# Variants of a minibinder against the potassium transporter TrkA

The target was the potassium transporter TrkA from Bacillaceae.

Target sequence: MKTIVTDLPTIGKKITMVTSKNEKINLITHHTGKRDLYFSHDVDDDEADYAIELSAQDTRELGAQLLGASYQPGDTDQMKMVKGAMVLEWYTLTQNSVLVGKTLMESDIRAKTGAMVVAITRGENVIVSPSADEVLKTEDVLMVAGSRDNISSFEDWIKTQYINPNNRGV

Starting binder sequence: SLTREEMERIAARTADALVPFFAEEHRDELAALGGGLSDEARDYLRREFTSTVMAFLESLNERLARAD

In silico complex, binder last:
């Protein structure tokens, strides 16, 4: 496979890949985490035959399927289940978060989202398997684990957990 | 900042905590597939979790270095 990487100022990167079957993939990786995929049947085509936009979530799921869900030697039903079944994400609490000052129990993260906080990074210290009584502090980096649906719910839910005058009004 | 040795230790401990959490969260599915995690599945999960946590800790170190 031939690969060419082009910077797209202010947008991200364009990655052009030519497969062993002489087909072309153009991938635009946005700084926002969005991906655009363009497929061409022939390298000499001047237009894409098909295009798909992927969210950051879609990209993670597609990547997991490409690496783990294909039928390869060693794929069993259990291996299919475990590949991509748990997602890890990291989220930094800012001083505007309503979660700052709450314990993990009080934050209600697992009940609201199904995601579990499995570690907290606080400066150079990492608290593995924090207790329910652990108090969340500004600039804590929460490591959360769960299914793709749990993490999607967490990402949507956490965005609403701010004291932001512009978002909430006075 | 974290040393490489510290990062490897944290990633291994975090992965060790995540594997049983995964098994408990998927207990019914695993029972339907013949019981608990096979050695192959356990090794796969441990490697994937370790690799993912290492990537995060490397990014954290870069951020801490810039804050100085």
């Amino acid at each position: 496979m031939k690969t060419i990487v082009t910077d797209l100022p202010t947008i991200g990167k364009k990655i052009t890949m030519v497969t062993s079957k002489n087909e072309k993939i153009n991938l635009i990786t946005h700084h926002t985490g969005k991906r655009d995929l363009y497929f061409s049947h022939d390298v000499d085509d001047d237009e894409a035959d098909y295009a798909i936009e992927l969210s950051a979530q879609d990209t993670r799921e597609l990547g997991a399927q490409l690496l783990g869900a294909s039928y390869q030697p060693g794929d069993t039903d259990q291996m299919k289940m475990v590949k991509g079944a748990m997602v890890l994400e990291w989220y930094t609490l800012t001083q505007n978060s309503v979660l700052v000052g709450k314990t993990l129990m009080e934050s209600d993260i697992r009940a609201k989202t199904g995601a579990m906080v499995v570690a907290i990074t606080r400066g150079e210290n990492v608290i593995v398997s924090p207790s329910a009584d652990e108090v969340l502090k500004t600039e804590d980096v929460l490591m959360v684990a769960g299914s793709r649906d749990n993490i999607s719910s967490f990402e949507d839910w956490i965005k609403t957990q701010y004291i932001n005058p512009n978002n909430r009004g006075v | 900042s974290l040393t490489r040795e510290e990062m490897e230790r944290i990633a291994a401990r975090t992965a060790d905590a995540l594997v049983p959490f995964f098994a408990e969260e998927h207990r019914d599915e695993l029972a339907a597939l013949g019981g608990g995690l096979s050695d192959e599945a356990r090794d796969y999960l441990r490697r994937e979790f370790t690799s993912t946590v290492m990537a995060f800790l490397e990014s954290l170190n870069e951020r801490l270095a810039r804050a100085d």

All structures and binding effects described here were predicted by computation, not measured in a laboratory.

(1) The first variant combined Ile10Phe in the binder's first helix with Ser38Lys in the loop between its helices. Ile10 had rested against target Val126, and Ser38 had hydrogen-bonded to target Gln78 through both backbone and side chain. Predicted affinity decreased, so the starting design remained the incumbent. Phe10 additionally reached target Val128, but Lys38 lost the side-chain hydrogen bond, which may have outweighed the added packing.

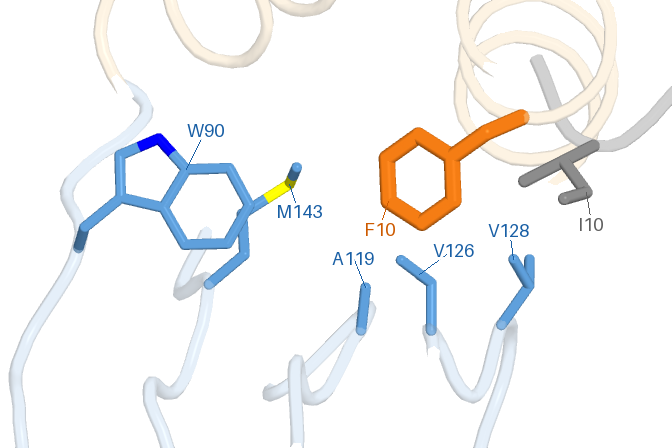
Ile10Phe near target Val126 and Val128, with the old side chain in gray, the new one in orange and target residues in blue. Each close-up shows one of several predicted models, with close polar atoms joined by dashes; the text follows the consensus of the predictions, so the two can differ.

(2) Phe22Arg and Leu30Gln altered the first helix, where Phe22 had contacted target Met81, Val82, Ala85 and Met86, and Leu30 target Gln78 and Met81. The variant ranked lower. The binder shifted, Arg22 hydrogen-bonded to the backbone of target Val82 and Gly84, and Gln30 made no lasting contact. The new bonds probably did not replace the lost nonpolar packing.

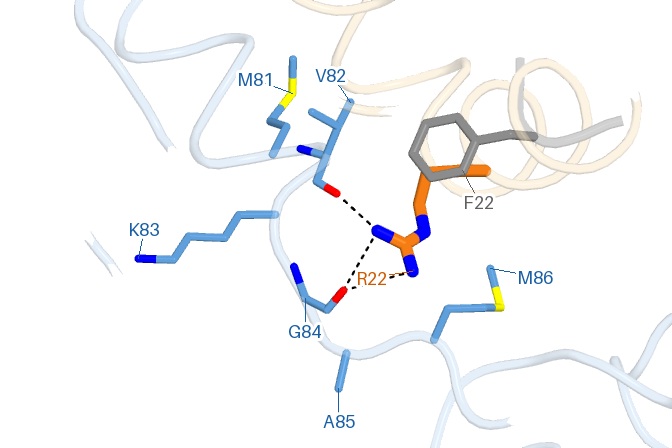
Phe22Arg beside the target segment from Met81 to Met86.

(3) Glu25Leu replaced a first-helix residue that had formed a salt bridge with target Arg110. The edit was predicted to strengthen binding, and the variant became the incumbent. Leu25 lay against target Met86, Gly146 and Ser147, binder Glu24 took over the salt bridge, and binder His26 gained a hydrogen bond to the backbone of target Ala85. The binder apparently gained packing without giving up charge pairing.

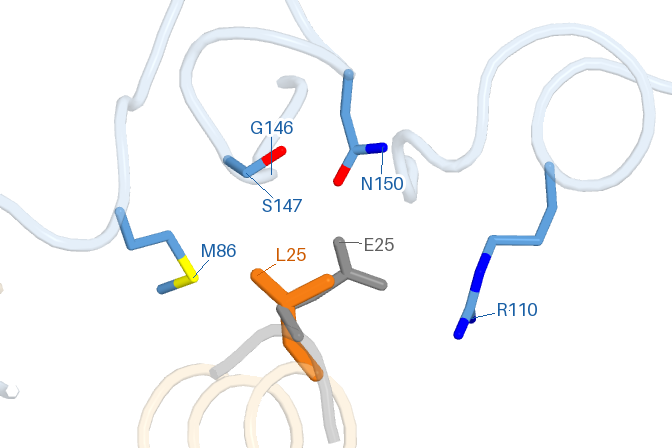
Glu25Leu with target Met86, Arg110, Gly146 and Ser147.

(4) Leu45Phe and Leu57Val were made in the second helix. Leu45 had contacted target Val82, while Leu57 had only grazed target Val126. The modelled interaction became much weaker. Phe45 spread across target Gln78, Met79 and Val82, Val57 made no stable contact, and the binder moved, losing the side-chain hydrogen bond from its Ser38 to target Gln78. The bulkier ring may have displaced a well-fitted helix.

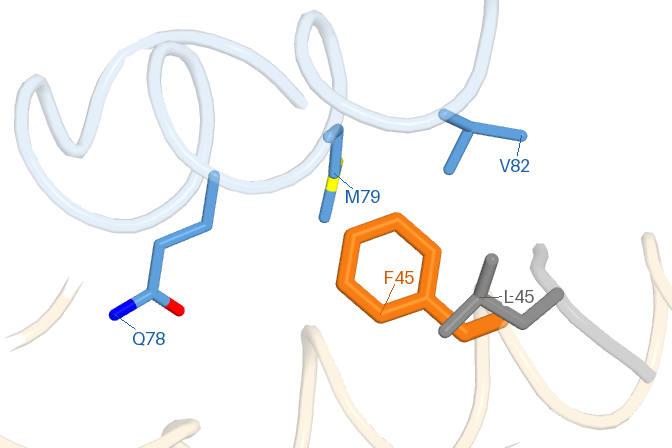
Leu45Phe with target Gln78, Met79 and Val82.

(5) Arg13Leu was paired with Leu25Phe in the first helix. Arg13 had leaned on target Val128, and Leu25 on target Met86, Gly146 and Ser147. Predicted affinity fell. Phe25 extended to target Asn150, but Leu13 scarcely reached Val128, and the salt bridge between binder Glu24 and target Arg110 disappeared. Either loss could have contributed.

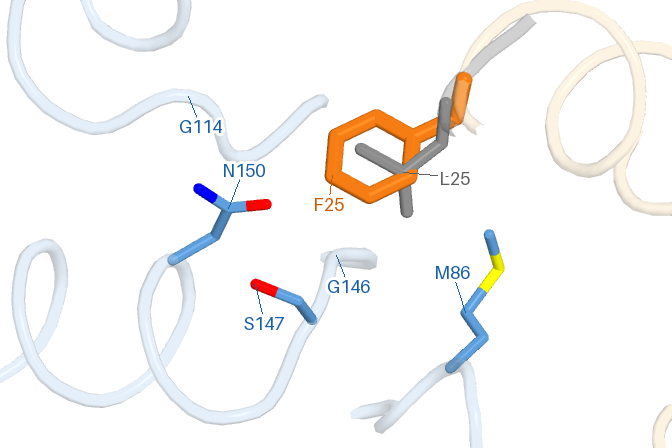
Leu25Phe with target Met86, Gly146, Ser147 and Asn150.

(6) Phe56Leu and Glu62Ser changed the second helix, where Phe56 had contacted target Trp90 and Val141 and Glu62 had no regular target partner. This variant ranked far below the incumbent. Leu56 retained only Trp90, Ser62 stayed unengaged, and binder Glu24 lost its salt bridge. Removing the aromatic ring from a hydrophobic patch was the likelier cause, although the edits were not separated.

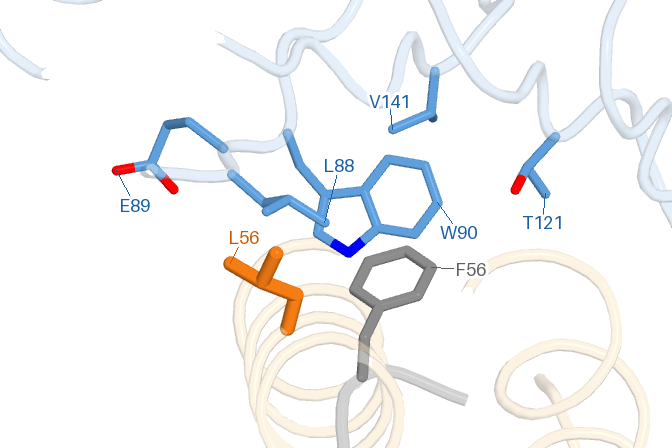
Phe56Leu with target Trp90, Thr121 and Val141.

(7) Leu25Met was combined with the loop edit Gly36Ser. Leu25 had touched target Met86, Gly146 and Ser147, and the Gly36 backbone had hydrogen-bonded to target Gln78. The pair was predicted to weaken binding. Ser36 preserved that bond, but Met25 lost Met86, and binder His26 lost its hold on target Ala85. Unbranched methionine may have fitted less well than leucine, or the loop may have preferred glycine's flexibility.

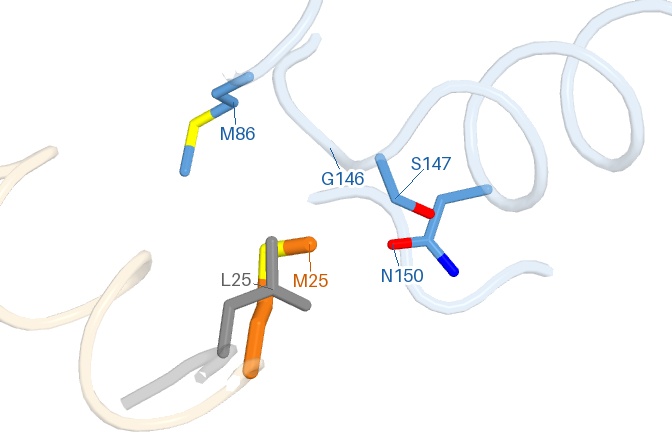
Leu25Met with target Met86, Gly146 and Ser147.

(8) Ala41Gly and Tyr44Leu shortened side chains in the second helix. Ala41 had met target Gln78 and Val82, and Tyr44 had covered target Met79, Val82 and Lys83. Predicted affinity decreased sharply. Both new residues made only marginal contact, the binder shifted, and its Ser38 lost the backbone hydrogen bond to Gln78. The smaller residues probably left too little support against this target helix.

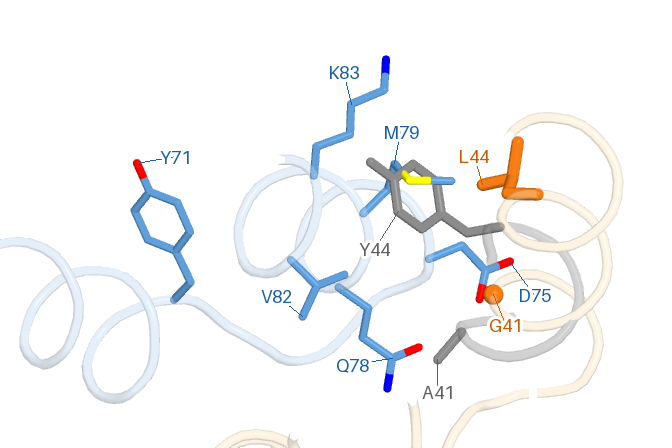
Tyr44Leu and Ala41Gly with target Gln78, Met79, Val82 and Lys83.

(9) Glu29Tyr changed a first-helix residue that had rested on target Met81. The variant ranked far lower. It could not be placed on the target with confidence, so no new contacts could be assigned and the structural cause remained unclear.

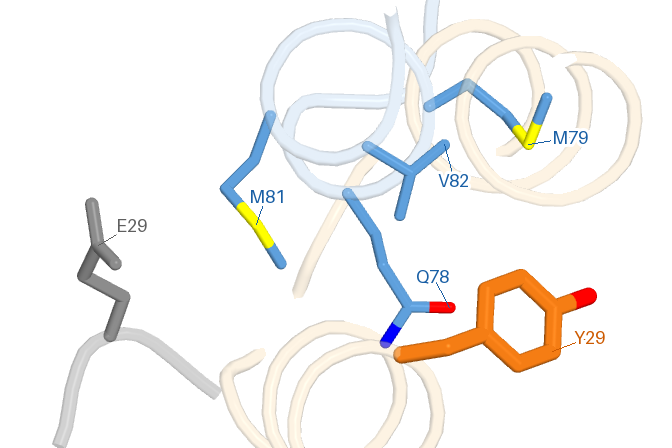
Glu29Tyr overlaid on the earlier design's pose, with target Gln78, Met81 and Val82.

(10) Phe22Ser accompanied the loop edit Leu37Glu. Phe22 had sat among target Met81, Val82, Ala85 and Met86, while Leu37 had brushed target Gln78 and Val82. The modelled interaction weakened. Ser22 hardly reached the target, Glu37 had no lasting contact, and in the shifted pose binder His26 and Leu30 left Met81. A small polar side chain probably could not fill the space vacated by the ring.

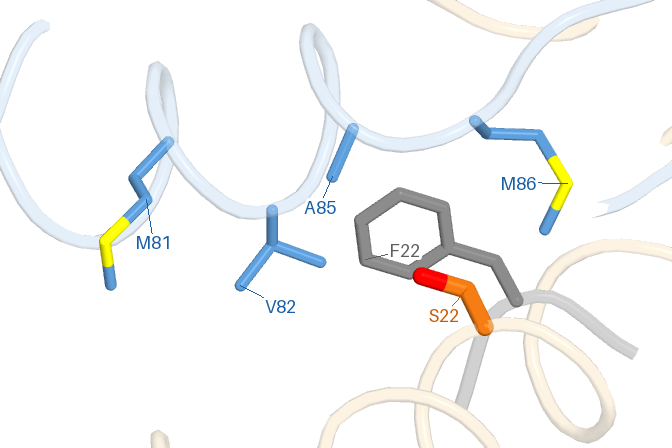
Phe22Ser with target Met81, Val82, Ala85 and Met86.

(11) Phe49Tyr and Phe56Tyr each added a hydroxyl group in the second helix. Phe49 had contacted target Met86, and Phe56 target Trp90 and Val141. Predicted affinity increased, and both edits passed into the new incumbent. Tyr49 touched target Leu88 as well as Met86, while Tyr56 kept Trp90 and exchanged the Val141 contact for a hydrogen bond to target Thr121. Adding a polar bond while retaining aromatic packing plausibly helped, though neither edit was tested alone.

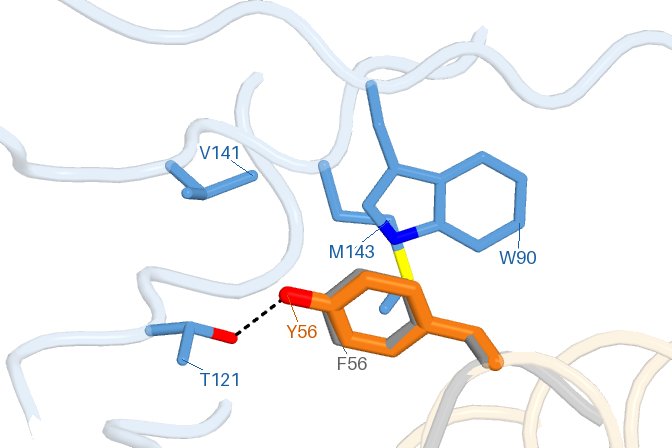
Phe56Tyr with target Trp90, Thr121 and Val141, the earlier binder overlaid on the variant's pose.

(12) Thr14Val and Ala41Asp edited both helices. In the incumbent, Thr14 had contacted target Val118, and Ala41 had lightly touched target Gln78, Met79 and Val82. The variant ranked lower. Val14 added target Val128, and Asp41 met Val82 and hydrogen-bonded to Gln78, while binder Ser38 lost its bonds to that glutamine. Aspartate may have competed with the loop for the same partner.

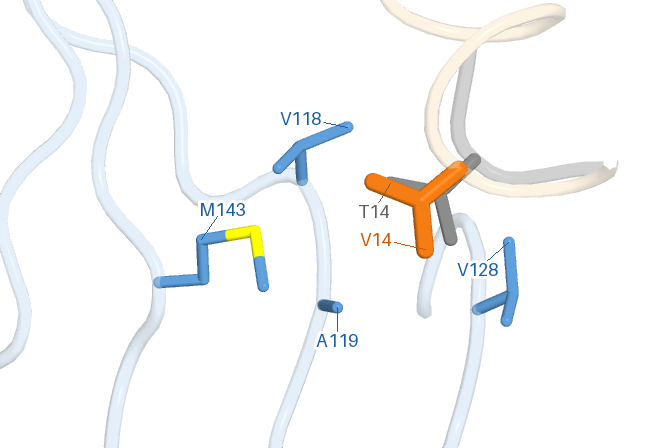
Thr14Val with target Val118, Val128 and Met143.

(13) Glu29Phe replaced a glutamate that now only skimmed target Met81. The edit was predicted to weaken binding greatly, and no reliable pose emerged. Together with Glu29Tyr, this suggested that aromatic rings were poorly tolerated here, although the glutamate's light contact did not explain why.

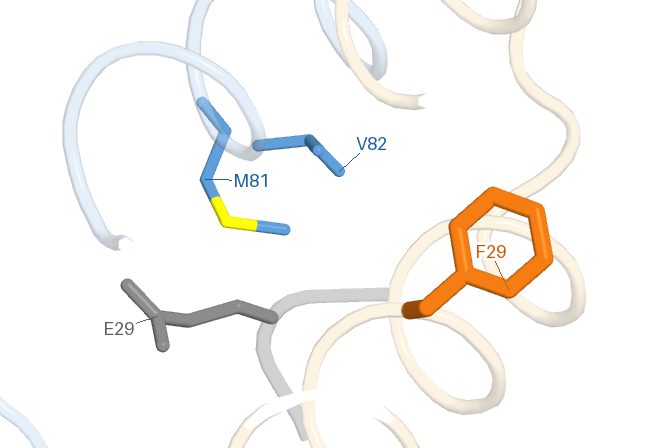
Glu29Phe overlaid on the earlier design's pose, with target Met81 and Val82.

(14) Thr14Asn and Leu30Glu were introduced in the first helix, where Thr14 had touched target Val118, and Leu30 target Gln78 and Met81. Predicted affinity dropped steeply. Asn14 contacted target Val128 in place of Val118, and Glu30 only just reached Met81. More polar side chains probably suited these largely nonpolar partners poorly, but each edit's share was unresolved.

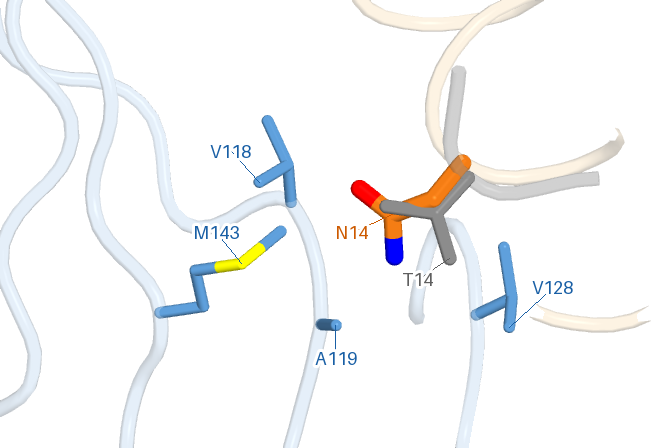
Thr14Asn with target Val118, Val128 and Met143.

(15) Ala32Arg in the first helix and Ser51Gly in the second replaced residues with no persistent target contact. The modelled interaction became stronger, and this variant took over as the incumbent. Neither new residue engaged the target. Binder Leu18, Phe21 and Leu25 gained contact with target Met86, while binder Tyr44 and Leu45 lost it. The helices may have settled differently, but the contacts offered no direct explanation.

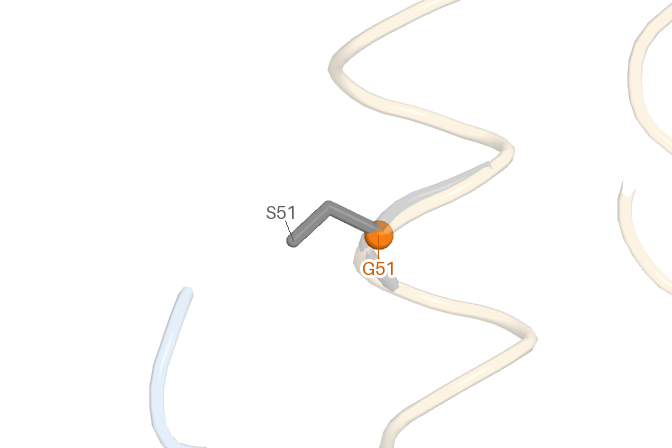
Ser51Gly with the earlier binder overlaid on the variant's pose and no target residue near enough to be drawn.

(16) Ala41Tyr enlarged a second-helix residue that had sat against target Val82. Predicted affinity decreased. Tyr41 reached target Gln78 and Met81 instead, while binder Phe22 lost target Val82 and binder Glu40 lost target Met79. The large ring appeared to gain its contacts at the expense of the surrounding packing.

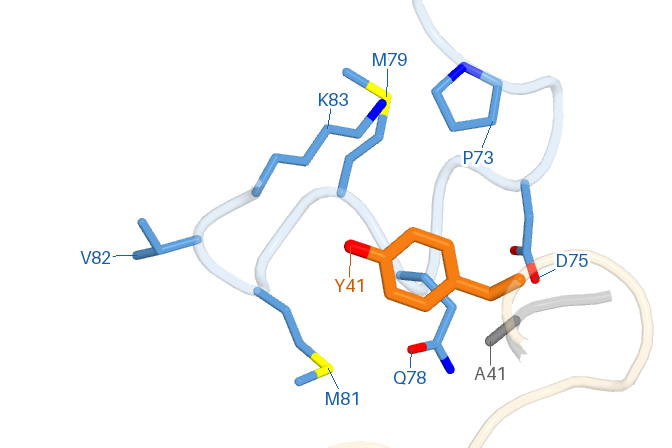
Ala41Tyr with target Gln78, Met79, Met81 and Val82.

(17) Arg13Glu was combined with Phe22Trp. Arg13 had lain against target Val128, and Phe22 against target Met81, Val82, Ala85 and Met86. The variant ranked much lower. Glu13 made only glancing contact with Val128, Trp22 missed Ala85, and binder His26 lost its packing and hydrogen bond there. The larger ring may have crowded the site, and the shorter, oppositely charged residue 13 may also have contributed.

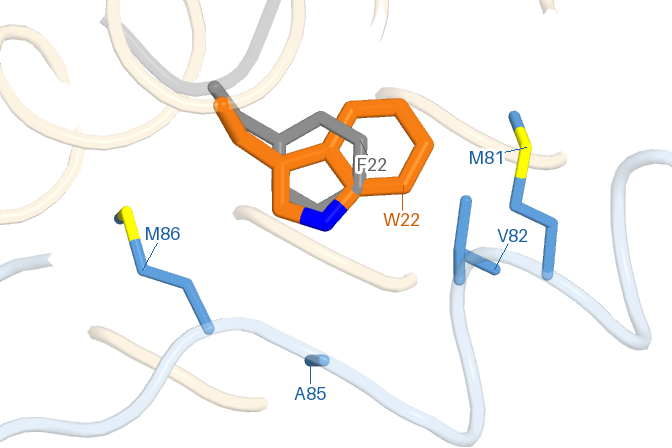
Phe22Trp with target Met81, Val82, Ala85 and Met86.

The best design overall was variant 15, which carried Glu25Leu, Ala32Arg, Phe49Tyr, Ser51Gly and Phe56Tyr. No other edits were retained. It ranked far above the starting design, and its interface was predicted with confidence.

Final binder sequence: SLTREEMERIAARTADALVPFFAELHRDELARLGGGLSDEARDYLRREYTGTVMAYLESLNERLARAD

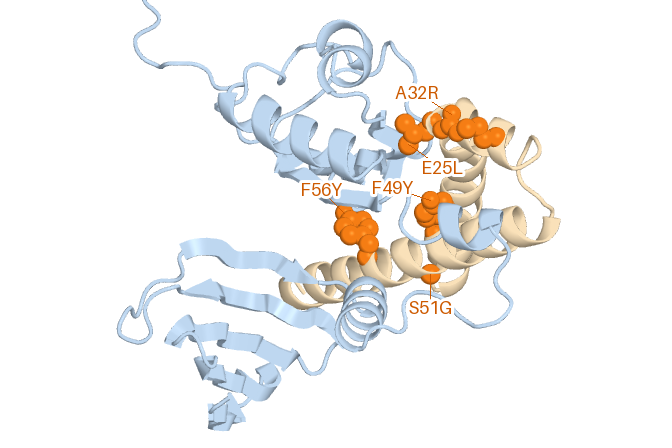
The final complex, with the target in pale blue, the binder in pale orange and side chains that differ from the start as orange spheres.

The predictions favored a mainly hydrophobic binding face. On the binder's first helix, Leu18, Phe21, Phe22 and Leu25 gathered around target Met86, Leu30 and Leu33 covered target Met81, and Ile10, Arg13 and Thr14 met target Val126, Val128 and Val118, respectively. On the second, small Ala41 and aromatic Tyr44 fitted against target Val82, Tyr49 contacted target Met86 and hydrogen-bonded to its backbone, and Tyr56 joined target Trp90 and Thr121. Polar anchors linked binder Gly36 and Ser38 to target Gln78, binder Glu24 to target Arg110, and binder His26 to the backbone of target Ala85.

Fit appeared to matter more than size. Single edits to the binder favored leucine over glutamate at position 25 and argued against aromatic rings at 29 and tyrosine at 41. Paired edits, with less certain attribution, favored phenylalanine at 22 and tyrosine at 49 and 56. They argued against polar residues at 22 and 30, bulkier side chains at 22, 25 and 45, leucine in place of the rings at 44 and 56, and changes that disturbed the loop's hydrogen bonds to target Gln78.